An exposed β-sheet poses an awkward chemical problem for a binder. On this target, an SRPBCC family protein from Pseudoclavibacter, the site mixes greasy leucine, valine and methionine side chains with arginines and acidic residues. A binder has to cover the nonpolar parts without stranding the neighbouring charges away from water.

The target sequence: MRFGAAAAASSHNAVAGGRDVQVPRGDTGEDAHVRILLKLELDCPTELLADALQRPEAFRAVAGPLAEVRSLEPGGFPERWSPERPHRVEIRLLGMVPLGTQVIDGQYRDLGNGMHELRDRGYPESGLMAVMTTFEHTMVVSPLPGGRTLYRDQLELGAGLLTPFVWFGMWMFWQKRAFSMRQLADRLRNGQ

The starting binder, a 118-residue nanobody: EVQLQASGGGLVQPGGSLRLSCAASGITSGIIMTSWYRQAPGKQREVVATILKSGRINYQDSVEGRFTISRDMAKNTVYLQMNSLKPEDTAVYFCNALRLGGGINDYWGQGTQVTVSS

Backbone model:
């Protein structure tokens, strides 16, 4: 099913308790995923943005105040995401309405030529967010001339029969995310 | 659109060698990373080797020194030379290409079975 201006849905299987990257064989029906894409030119050096995106601080800054993210781990947030230590969080709309809990499993890859990937291999754990059986968030930053950055952001999600409604809600959050990313980039460029 | 065709699997004895091929067709501009993955029965899929557009190569610790990833730019093909094969290398092997275009796309080849009999 297609929503908005998004391209054709890609197929993906989710594995309970963890993420598995499935070989694409063109699954159909209820396993179809929809995508939300952002492609932004940000006025910020790529290395600064790549470093910021590896930190929970930036994740929280970009999500807030619309989505408040609270650590559920005894020591609070780490300085950087670590693939060996997935991190449980609670997400609240405007700090008031709990949306559920999520496991964040942020993974970083250096793609060469100044490009960097941050991918969340975590999953929605409980609450309203758990209606999403698939939730994959990938970001790639690439250098542009003049010390700027091309920011690509891709969210893939599926929620069975609820997918169109969840897609629209998340699409609205991602428009806010685009605005917040520009603010983050401006702060990084200006030295905070 | 990118299509990947993986081939070269088979049955070998321990200590043997196989060479896997992953041929890319379609819109291959924008591919920035090609990887080989494997999945043994009952186990999670794991990355075995990667080659970046820049030429940088990474290997899983368990295969480093035994496996070699390489590419032929003219044929849009990435190879995995697997030497000194062990029974624990038995798995279905898949190739993956990461392409940057309007979005961030992973493309997967069909699996090719590698079996190392003990």
């Amino acid at each position: 099913m297609r929503f908005g201006a998004a391209a054709a849905a890609s197929s993906h299987n989710a594995v309970a308790g963890g993420r598995d990257v499935q070989v694409p064989r063109g699954d159909t029906g209820e396993d179809a995923h929809v995508r939300i894409l952002l492609k932004l030119e940000l006025d910020c050096p790529t290395e600064l943005l790549a470093d910021a995106l590896q930190r929970p601080e930036a994740f929280r800054a970009v999500a807030g105040p619309l989505a408040e993210v609270r650590s559920l781990e005894p020591g609070g947030f780490p300085e950087r995401w670590s693939p060996e230590r997935p991190h449980r969080v609670e997400i609240r709309l405007l700090g008031m309405v709990p949306l559920g809990t999520q496991v964040i499993d942020g993974q970083y890859r250096d793609l060469g030529n100044g490009m960097h990937e941050l991918r969340d291999r975590g999953y929605p754990e409980s609450g309203l967010m758990a209606v999403m059986t698939t939730f994959e968030h990938t970001m790639v930053v690439s250098p542009l001339p003049g010390g700027r950055t091309l920011y690509r952001d891709q969210l893939e999600l599926g929620a069975g029969l609820l997918t169109p409604f969840v897609w629209f809600g998340m699409w609205m959050f991602w428009q806010k995310r685009a605005f917040s990313m520009r603010q983050l980039a401006d702060r990084l460029r200006n030295g905070q | 659109e990118v299509q990947l065709q993986a081939s070269g699997g088979g049955l070998v004895q321990p200590g043997g060698s196989l060479r896997l091929s992953c041929a890319a067709s379609g819109i291959t501009s924008g591919i920035i990373m090609t990887s080989w993955y494997r999945q043994a029965p009952g186990k999670q899929r794991e990355v075995v080797a990667t080659i970046l557009k820049s030429g940088r190569i990474n290997y899983q610790d368990s295969v480093e020194g035994r496996f070699t990833i390489s590419r032929d730019m003219a044929k849009n093909t990435v190879y995995l030379q697997m030497n000194s094969l062990k029974p624990e290398d038995t798995a279905v092997y898949f190739c993956n290409a990461l392409r940057l275009g309007g979005g961030i796309n992973d493309y997967w080849g069909q699996g090719t079975q590698v079996t190392v009999s003990s």

All structures and binding effects here are computed estimates, untested by experiment. Residues are numbered sequentially along each chain, without an antibody numbering scheme.

In the starting model, the nanobody's first two binding loops, CDR1 and CDR2, meet the target between R109 and M115, while CDR3 lies across target T138, V140, R152 and Q154. Each round makes one or more swaps in the parent, the best binder so far.

## Round 1: Swaps in all three loops

Would I32→L/S54→N/L100→E/I104→K outcompete the parent for the target?

Prediction: No, it would plausibly lose by a wide margin.

In the parent, I32 rests on target L111 and M115, S54 grazes N113, L100 covers V140, and I104 sits against T138, M139, V140, R152 and Q154. The variant has no reliable pose. Placing charges over V140 is probably costly, though the blame cannot be divided among these swaps.

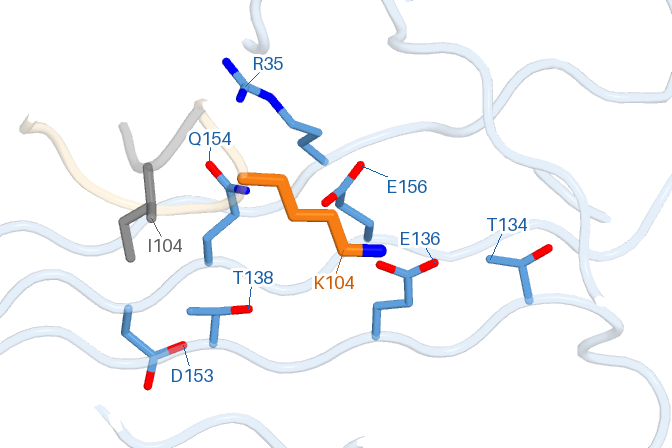
I104→K overlaid on the parent's pose near target T138 and Q154, with the old side chain gray, the new one orange and target residues blue. In every panel, a dashed line is a polar contact in that particular model; the text counts only contacts that most of the models share.

## Round 2: An amide at 106

Is binding impaired by D106→N?

Prediction: Yes, it is impaired.

D106 in CDR3 forms a salt bridge with target R119. Asparagine has nearly the same shape but no charge, so this parent may depend on that attraction. The model cannot place the variant with confidence.

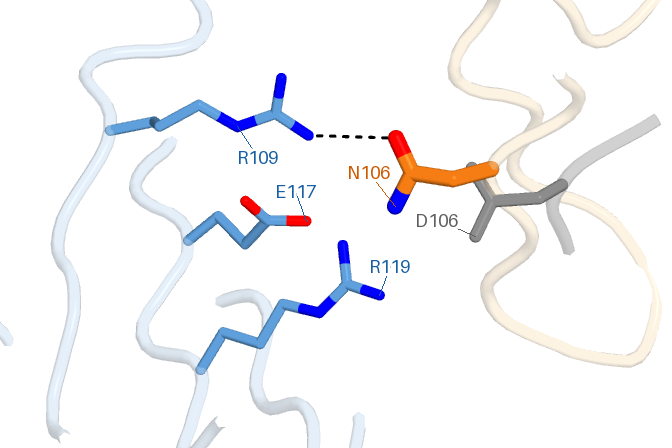
D106→N beside target R109, E117 and R119.

## Round 3: Threonine at 104

What is the expected outcome of I104→T relative to the parent?

Prediction: Binding is likely much impaired.

Binder I104 presses its side chain onto the sheet and makes a backbone hydrogen bond to target Q154. Threonine keeps the branched shape but is smaller and more polar, which probably weakens the packing. No dependable pose emerges.

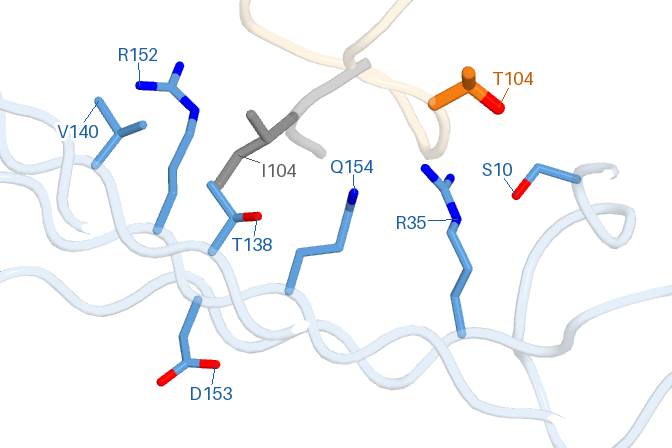
I104→T overlaid on the parent's pose, among target T138, V140, R152 and Q154.

## Round 4: Around the rim

Up, down or flat: where does binding go after K53→S/S54→G/R99→K/G102→R?

Prediction: Sharply down.

Binder K53 and R99 have no stable partners, while S54 and G102 only brush target N113 and L37, respectively. These contacts do not explain the loss, and the variant's placement is uncertain. An arginine at 102 might restrict the loop or be repelled by nearby target K39.

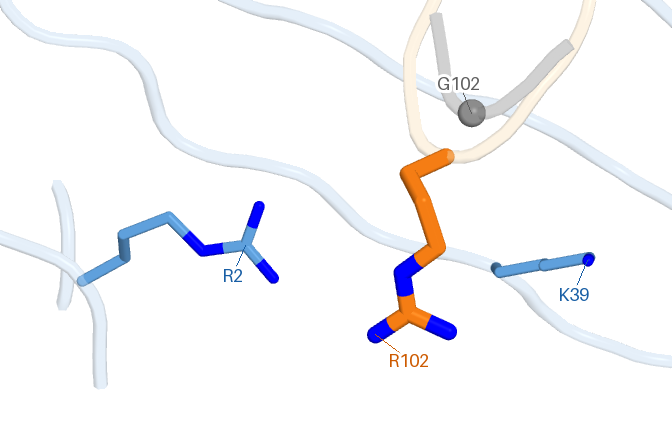
G102→R with target R2 and K39.

## Round 5: Proline at 104

Would the I104→P variant outcompete the parent?

Prediction: No, it would plausibly fall far behind.

Proline lacks a backbone NH and constrains the chain. It could therefore disturb both the hydrogen bond to target Q154 and the packing around V140, although the model offers no trustworthy pose to check.

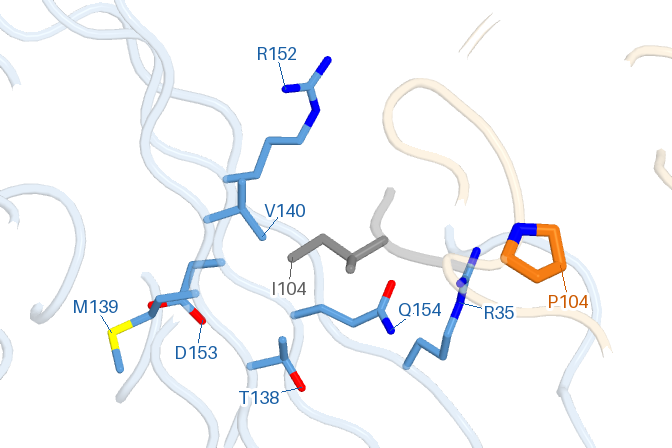
I104→P overlaid on the parent's pose, near target T138, V140 and Q154.

## Round 6: Tryptophan at 106

Does D106→W impair binding?

Prediction: Yes, binding weakens.

A large aromatic ring replaces the acid that pairs with target R119, and the binder's position becomes uncertain. Asparagine and tryptophan have little in common, so the missing negative charge is the simplest explanation for both results.

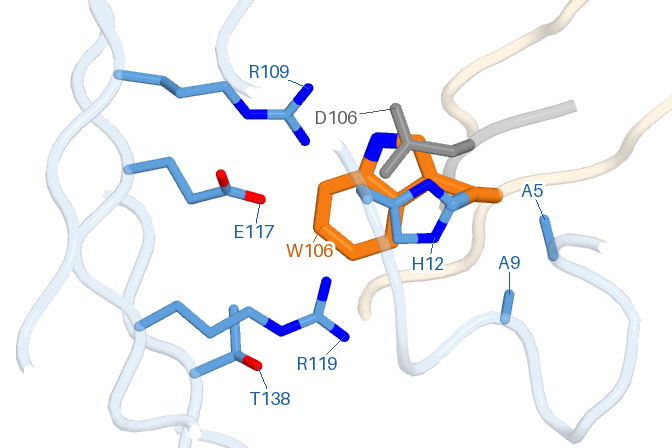
D106→W near target R109, E117, R119 and T138.

## Round 7: Related side chains in CDR2 and CDR3

How is L52→F/R56→K/I104→M/D106→N expected to compare with the parent?

Prediction: It likely binds far less well.

Each swap looks conservative, yet each alters a contact. Binder L52 leans on target L111, R56 holds D110 by a salt bridge and a hydrogen bond to its backbone, I104 covers the V140 patch, and D106 pairs with R119. The variant finds no convincing pose, and only D106→N has been shown to hurt alone.

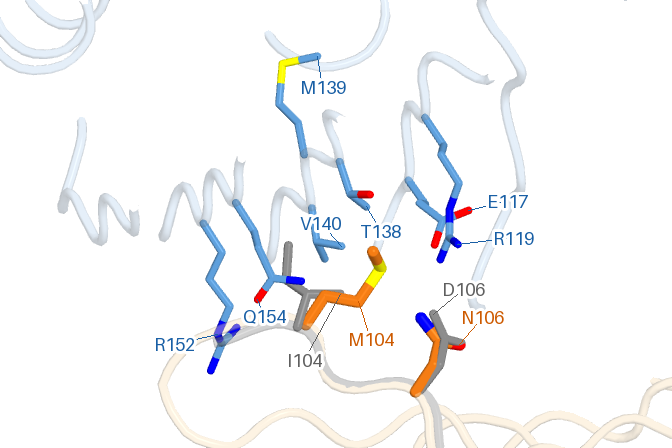
I104→M/D106→N overlaid on the parent's pose, with target R119, T138, V140 and Q154.

## Round 8: Glutamate at 35

Is binding up, down or flat after S35→E?

Prediction: Sharply up.

S35 in CDR1 has no lasting contact with the target, whereas E35 forms a salt bridge with target R109. Glutamate apparently supplies the reach and charge that serine lacks. The pose shifts and binder framework residue W108 leaves target V23, evidently an affordable loss. This variant becomes the parent.

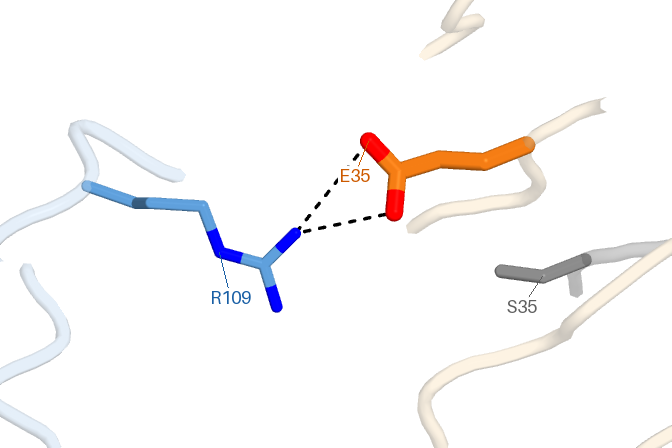
S35→E with target R109.

## Round 9: Aspartates and aromatics

Would I32→D/E35→D/R56→W/L98→F beat the parent to the target?

Prediction: No, it would plausibly lose heavily.

The nanobody adopts a different pose. Its residue 32 loses target L111 and M115, and residue 35 trades R109 for K39 and R152. Binder residue 56 moves from target D110 to P143, L144 and P145, while 98 moves from L111 to K39. The new contacts seem a poor substitute for the old ones.

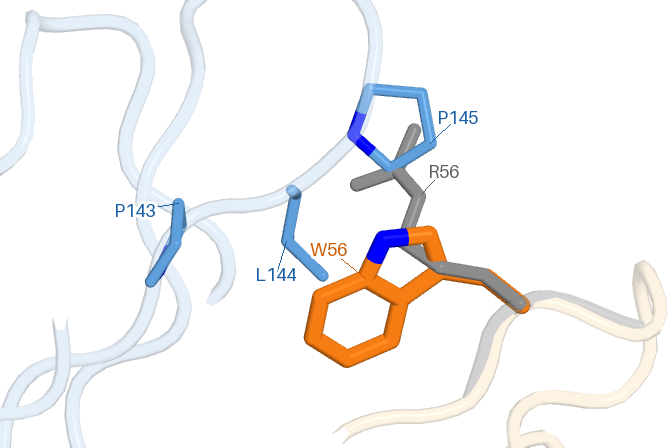
R56→W near target P143, L144 and P145, with the parent overlaid on the new pose.

## Round 10: Glutamine at 106

Is binding impaired by D106→Q?

Prediction: No, it is roughly preserved.

The salt bridge to target R119 disappears, and in a shifted pose Q106 only skims target R109 and R119. Losing this charge hurt earlier, so the binder's E35 may now provide enough anchoring to make it dispensable. The parent stays unchanged.

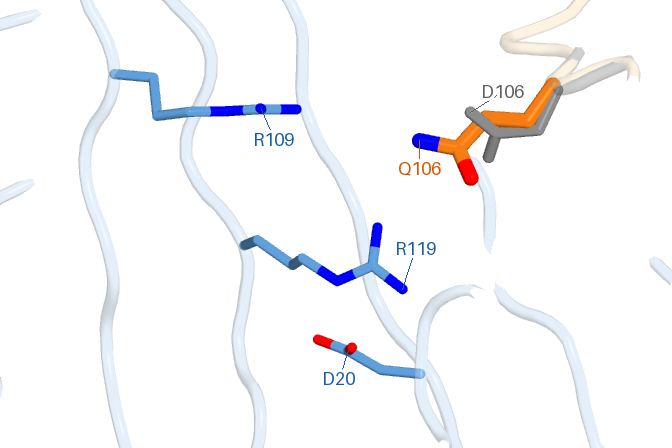
D106→Q near target D20, R109 and R119, with the parent overlaid on the new pose.

## Round 11: Valine at 104

What should we expect from I104→V relative to the parent?

Prediction: Binding is likely much weaker.

Valine keeps the backbone hydrogen bond to target Q154 and still touches T138, V140 and R152. However, the pose shifts, and packing against M139 and Q154 is lost. Valine is just one carbon smaller, which suggests that this spot needs a close fit as well as a nonpolar side chain.

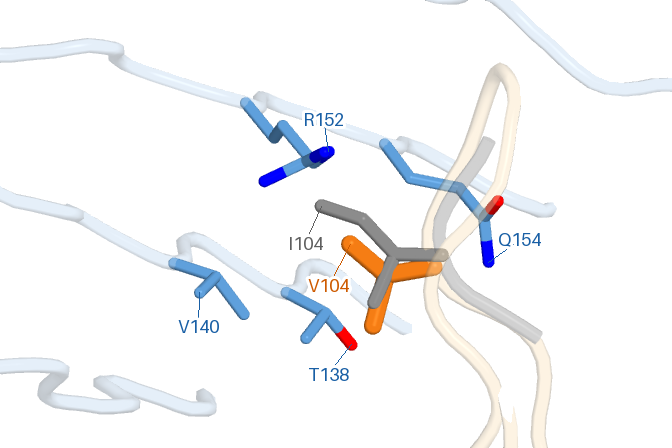
I104→V among target T138, V140, R152 and Q154, with the parent overlaid on the new pose.

## Round 12: Rearranging loop charges

Up, down or flat: what follows K53→R/I57→T/G102→E/D106→N?

Prediction: Binding goes up.

As the pose shifts, binder E102 reaches target K39 in a salt bridge, where glycine only grazed L37. Binder R53 now brushes target N113 and M115, position 57 still has no steady partner, and N106 keeps only a light touch on R119. The new bridge may outweigh the lost one, but no swap is isolated. All four carry forward.

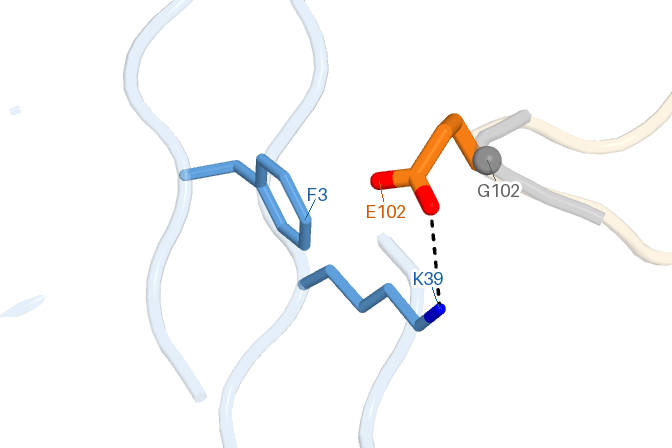
G102→E near target F3 and K39, with the parent overlaid on the new pose.

## Round 13: Serines and charges

Does E35→S/N58→R/E102→S/N106→D impair binding?

Prediction: Yes, severely.

The binder shifts and loses its salt bridges to target R109 and K39. In exchange, D106 regains target R119, and previously idle position 58 engages both the side chain and backbone of target D110. Salt bridges do not appear interchangeable here, and round 8 makes the loss of E35 the leading suspect.

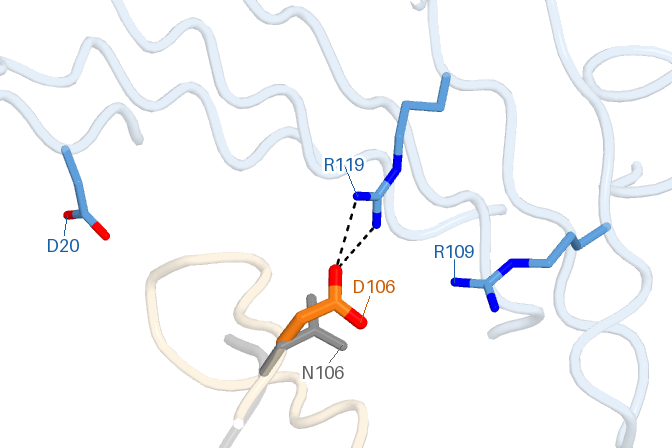
N106→D with target D20, R109 and R119.

## Round 14: Around target L111

Would M33→L/S54→G/N58→R/L98→Y outcompete the parent?

Prediction: Yes, plausibly it would.

Y98 in CDR3 keeps leucine's contact with target L111 and adds packing and a hydrogen bond to E117, a natural job for a ring tipped with a hydroxyl. Binder R58 gains a salt bridge to target D110 and a hydrogen bond to its backbone. L33 keeps target L111 but lets go of R109, and G54 loses serine's faint contacts.

The pose adjusts too: binder L52 slides from target L111 to G112, R53 gains a backbone hydrogen bond to N113, and R56 gives up D110. The credit belongs to the set, which becomes the parent.

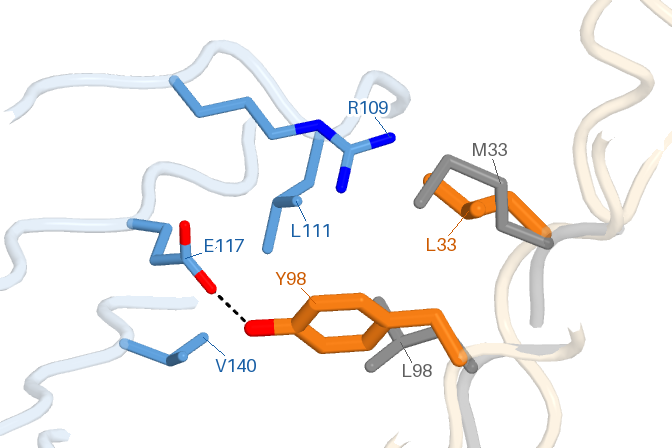
L98→Y/M33→L near target R109, L111 and E117, with the parent overlaid on the new pose.

## Round 15: Tryptophan at 32

What is the expected effect of I32→W?

Prediction: Binding is likely far poorer than the parent's.

I32 in CDR1 nestles against target L111 and M115. Tryptophan instead lies on N113 and M115 and hydrogen-bonds to the L111 backbone. In the shifted pose, binder L100 gains target M115, but L33 loses L111 and R53 loses its bond to N113. The bulky ring seems to win contacts at its neighbours' expense.

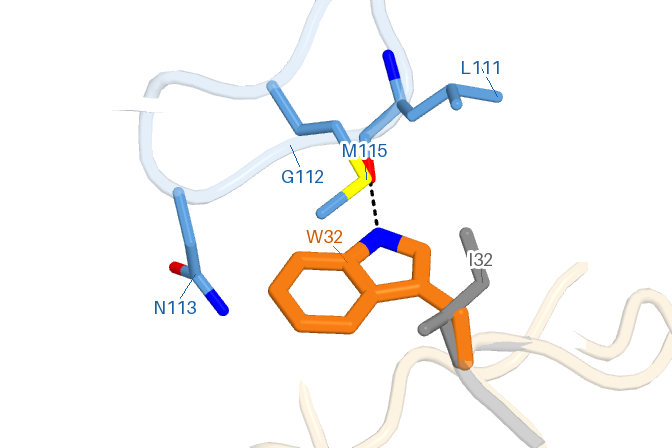
I32→W near target L111, N113 and M115, with the parent overlaid on the new pose.

## Round 16: Swaps in CDR1 and CDR3

Is binding up, down or flat with L33→E/Y98→L/R99→K/E102→R?

Prediction: Far down.

In the parent, L33 and Y98 cover target L111, R99 has no regular partner, and E102 by now only grazes L37. The variant cannot be placed reliably. Plausible costs include an acid against L111 and the loss of tyrosine's hydrogen bond to target E117.

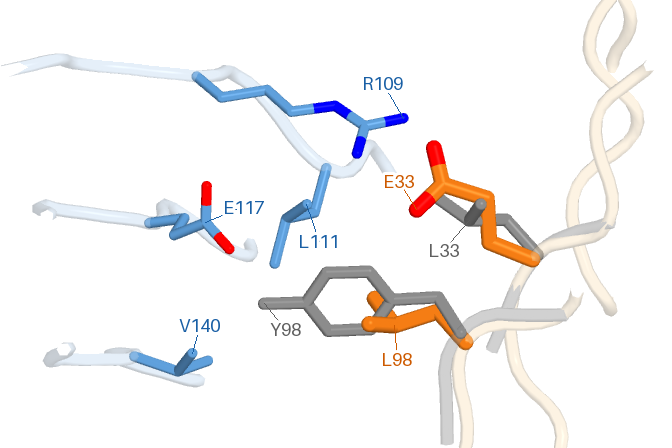
L33→E/Y98→L overlaid on the parent's pose, with target R109, L111 and E117.

## Round 17: Rings and polar groups

Would L33→Y/L52→N/I104→F/N105→R outcompete the parent?

Prediction: No, it would plausibly lose by a long way.

Binder L33 and L52 rest on target L111 and G112, I104 fits the V140 patch, and N105 lightly touches R35. Phenylalanine may fit that patch badly, and arginine may repel R35, but without a credible pose both remain guesses.

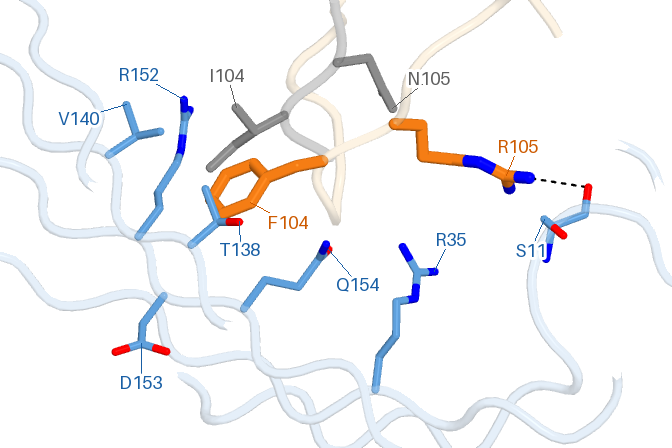
I104→F/N105→R with target R35, T138, V140, R152 and Q154.

## What this target wants

The best design comes from round 14 and is predicted to bind far better than the start. It carries M33→L/S35→E/K53→R/S54→G/I57→T/N58→R/L98→Y/G102→E/D106→N.

Its sequence: EVQLQASGGGLVQPGGSLRLSCAASGITSGIILTEWYRQAPGKQREVVATILRGGRTRYQDSVEGRFTISRDMAKNTVYLQMNSLKPEDTAVYFCNAYRLGEGINNYWGQGTQVTVSS

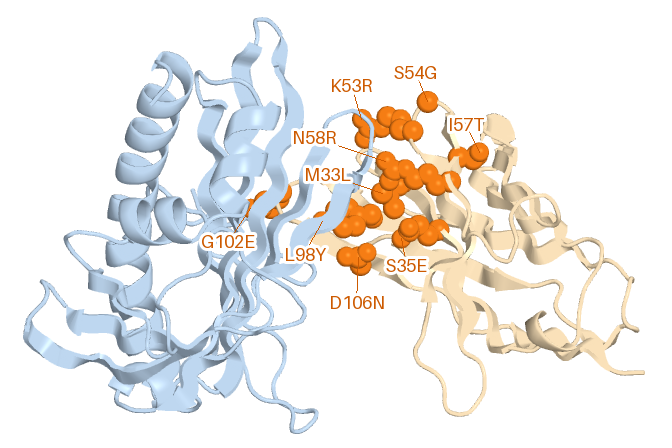
The final complex, with the target pale blue, the binder pale orange and side chains that differ from the start as orange spheres.

The predictions favor closely fitted nonpolar side chains over two patches. Binder I104 and L100 cover the area around target V140 and R152, with a backbone hydrogen bond from I104 to Q154. Binder I32, L33 and Y98 surround target L111, while L52 and R53 meet the adjacent G112 and N113.

They also favor partners for the charges beside those patches. Glutamate at binder position 35, facing target R109, has the clearest support. Arginine at 58 for target D110 and tyrosine at 98 for target E117 are supported as part of a group. An acid at 106 appears optional once E35 is present, and E102's bridge to target K39 does not persist.

The models argue against tryptophan at 32, against giving up E35, and, less directly, against charges over the nonpolar patches. Above all, they favor keeping isoleucine at 104, where even valine brings a large predicted loss.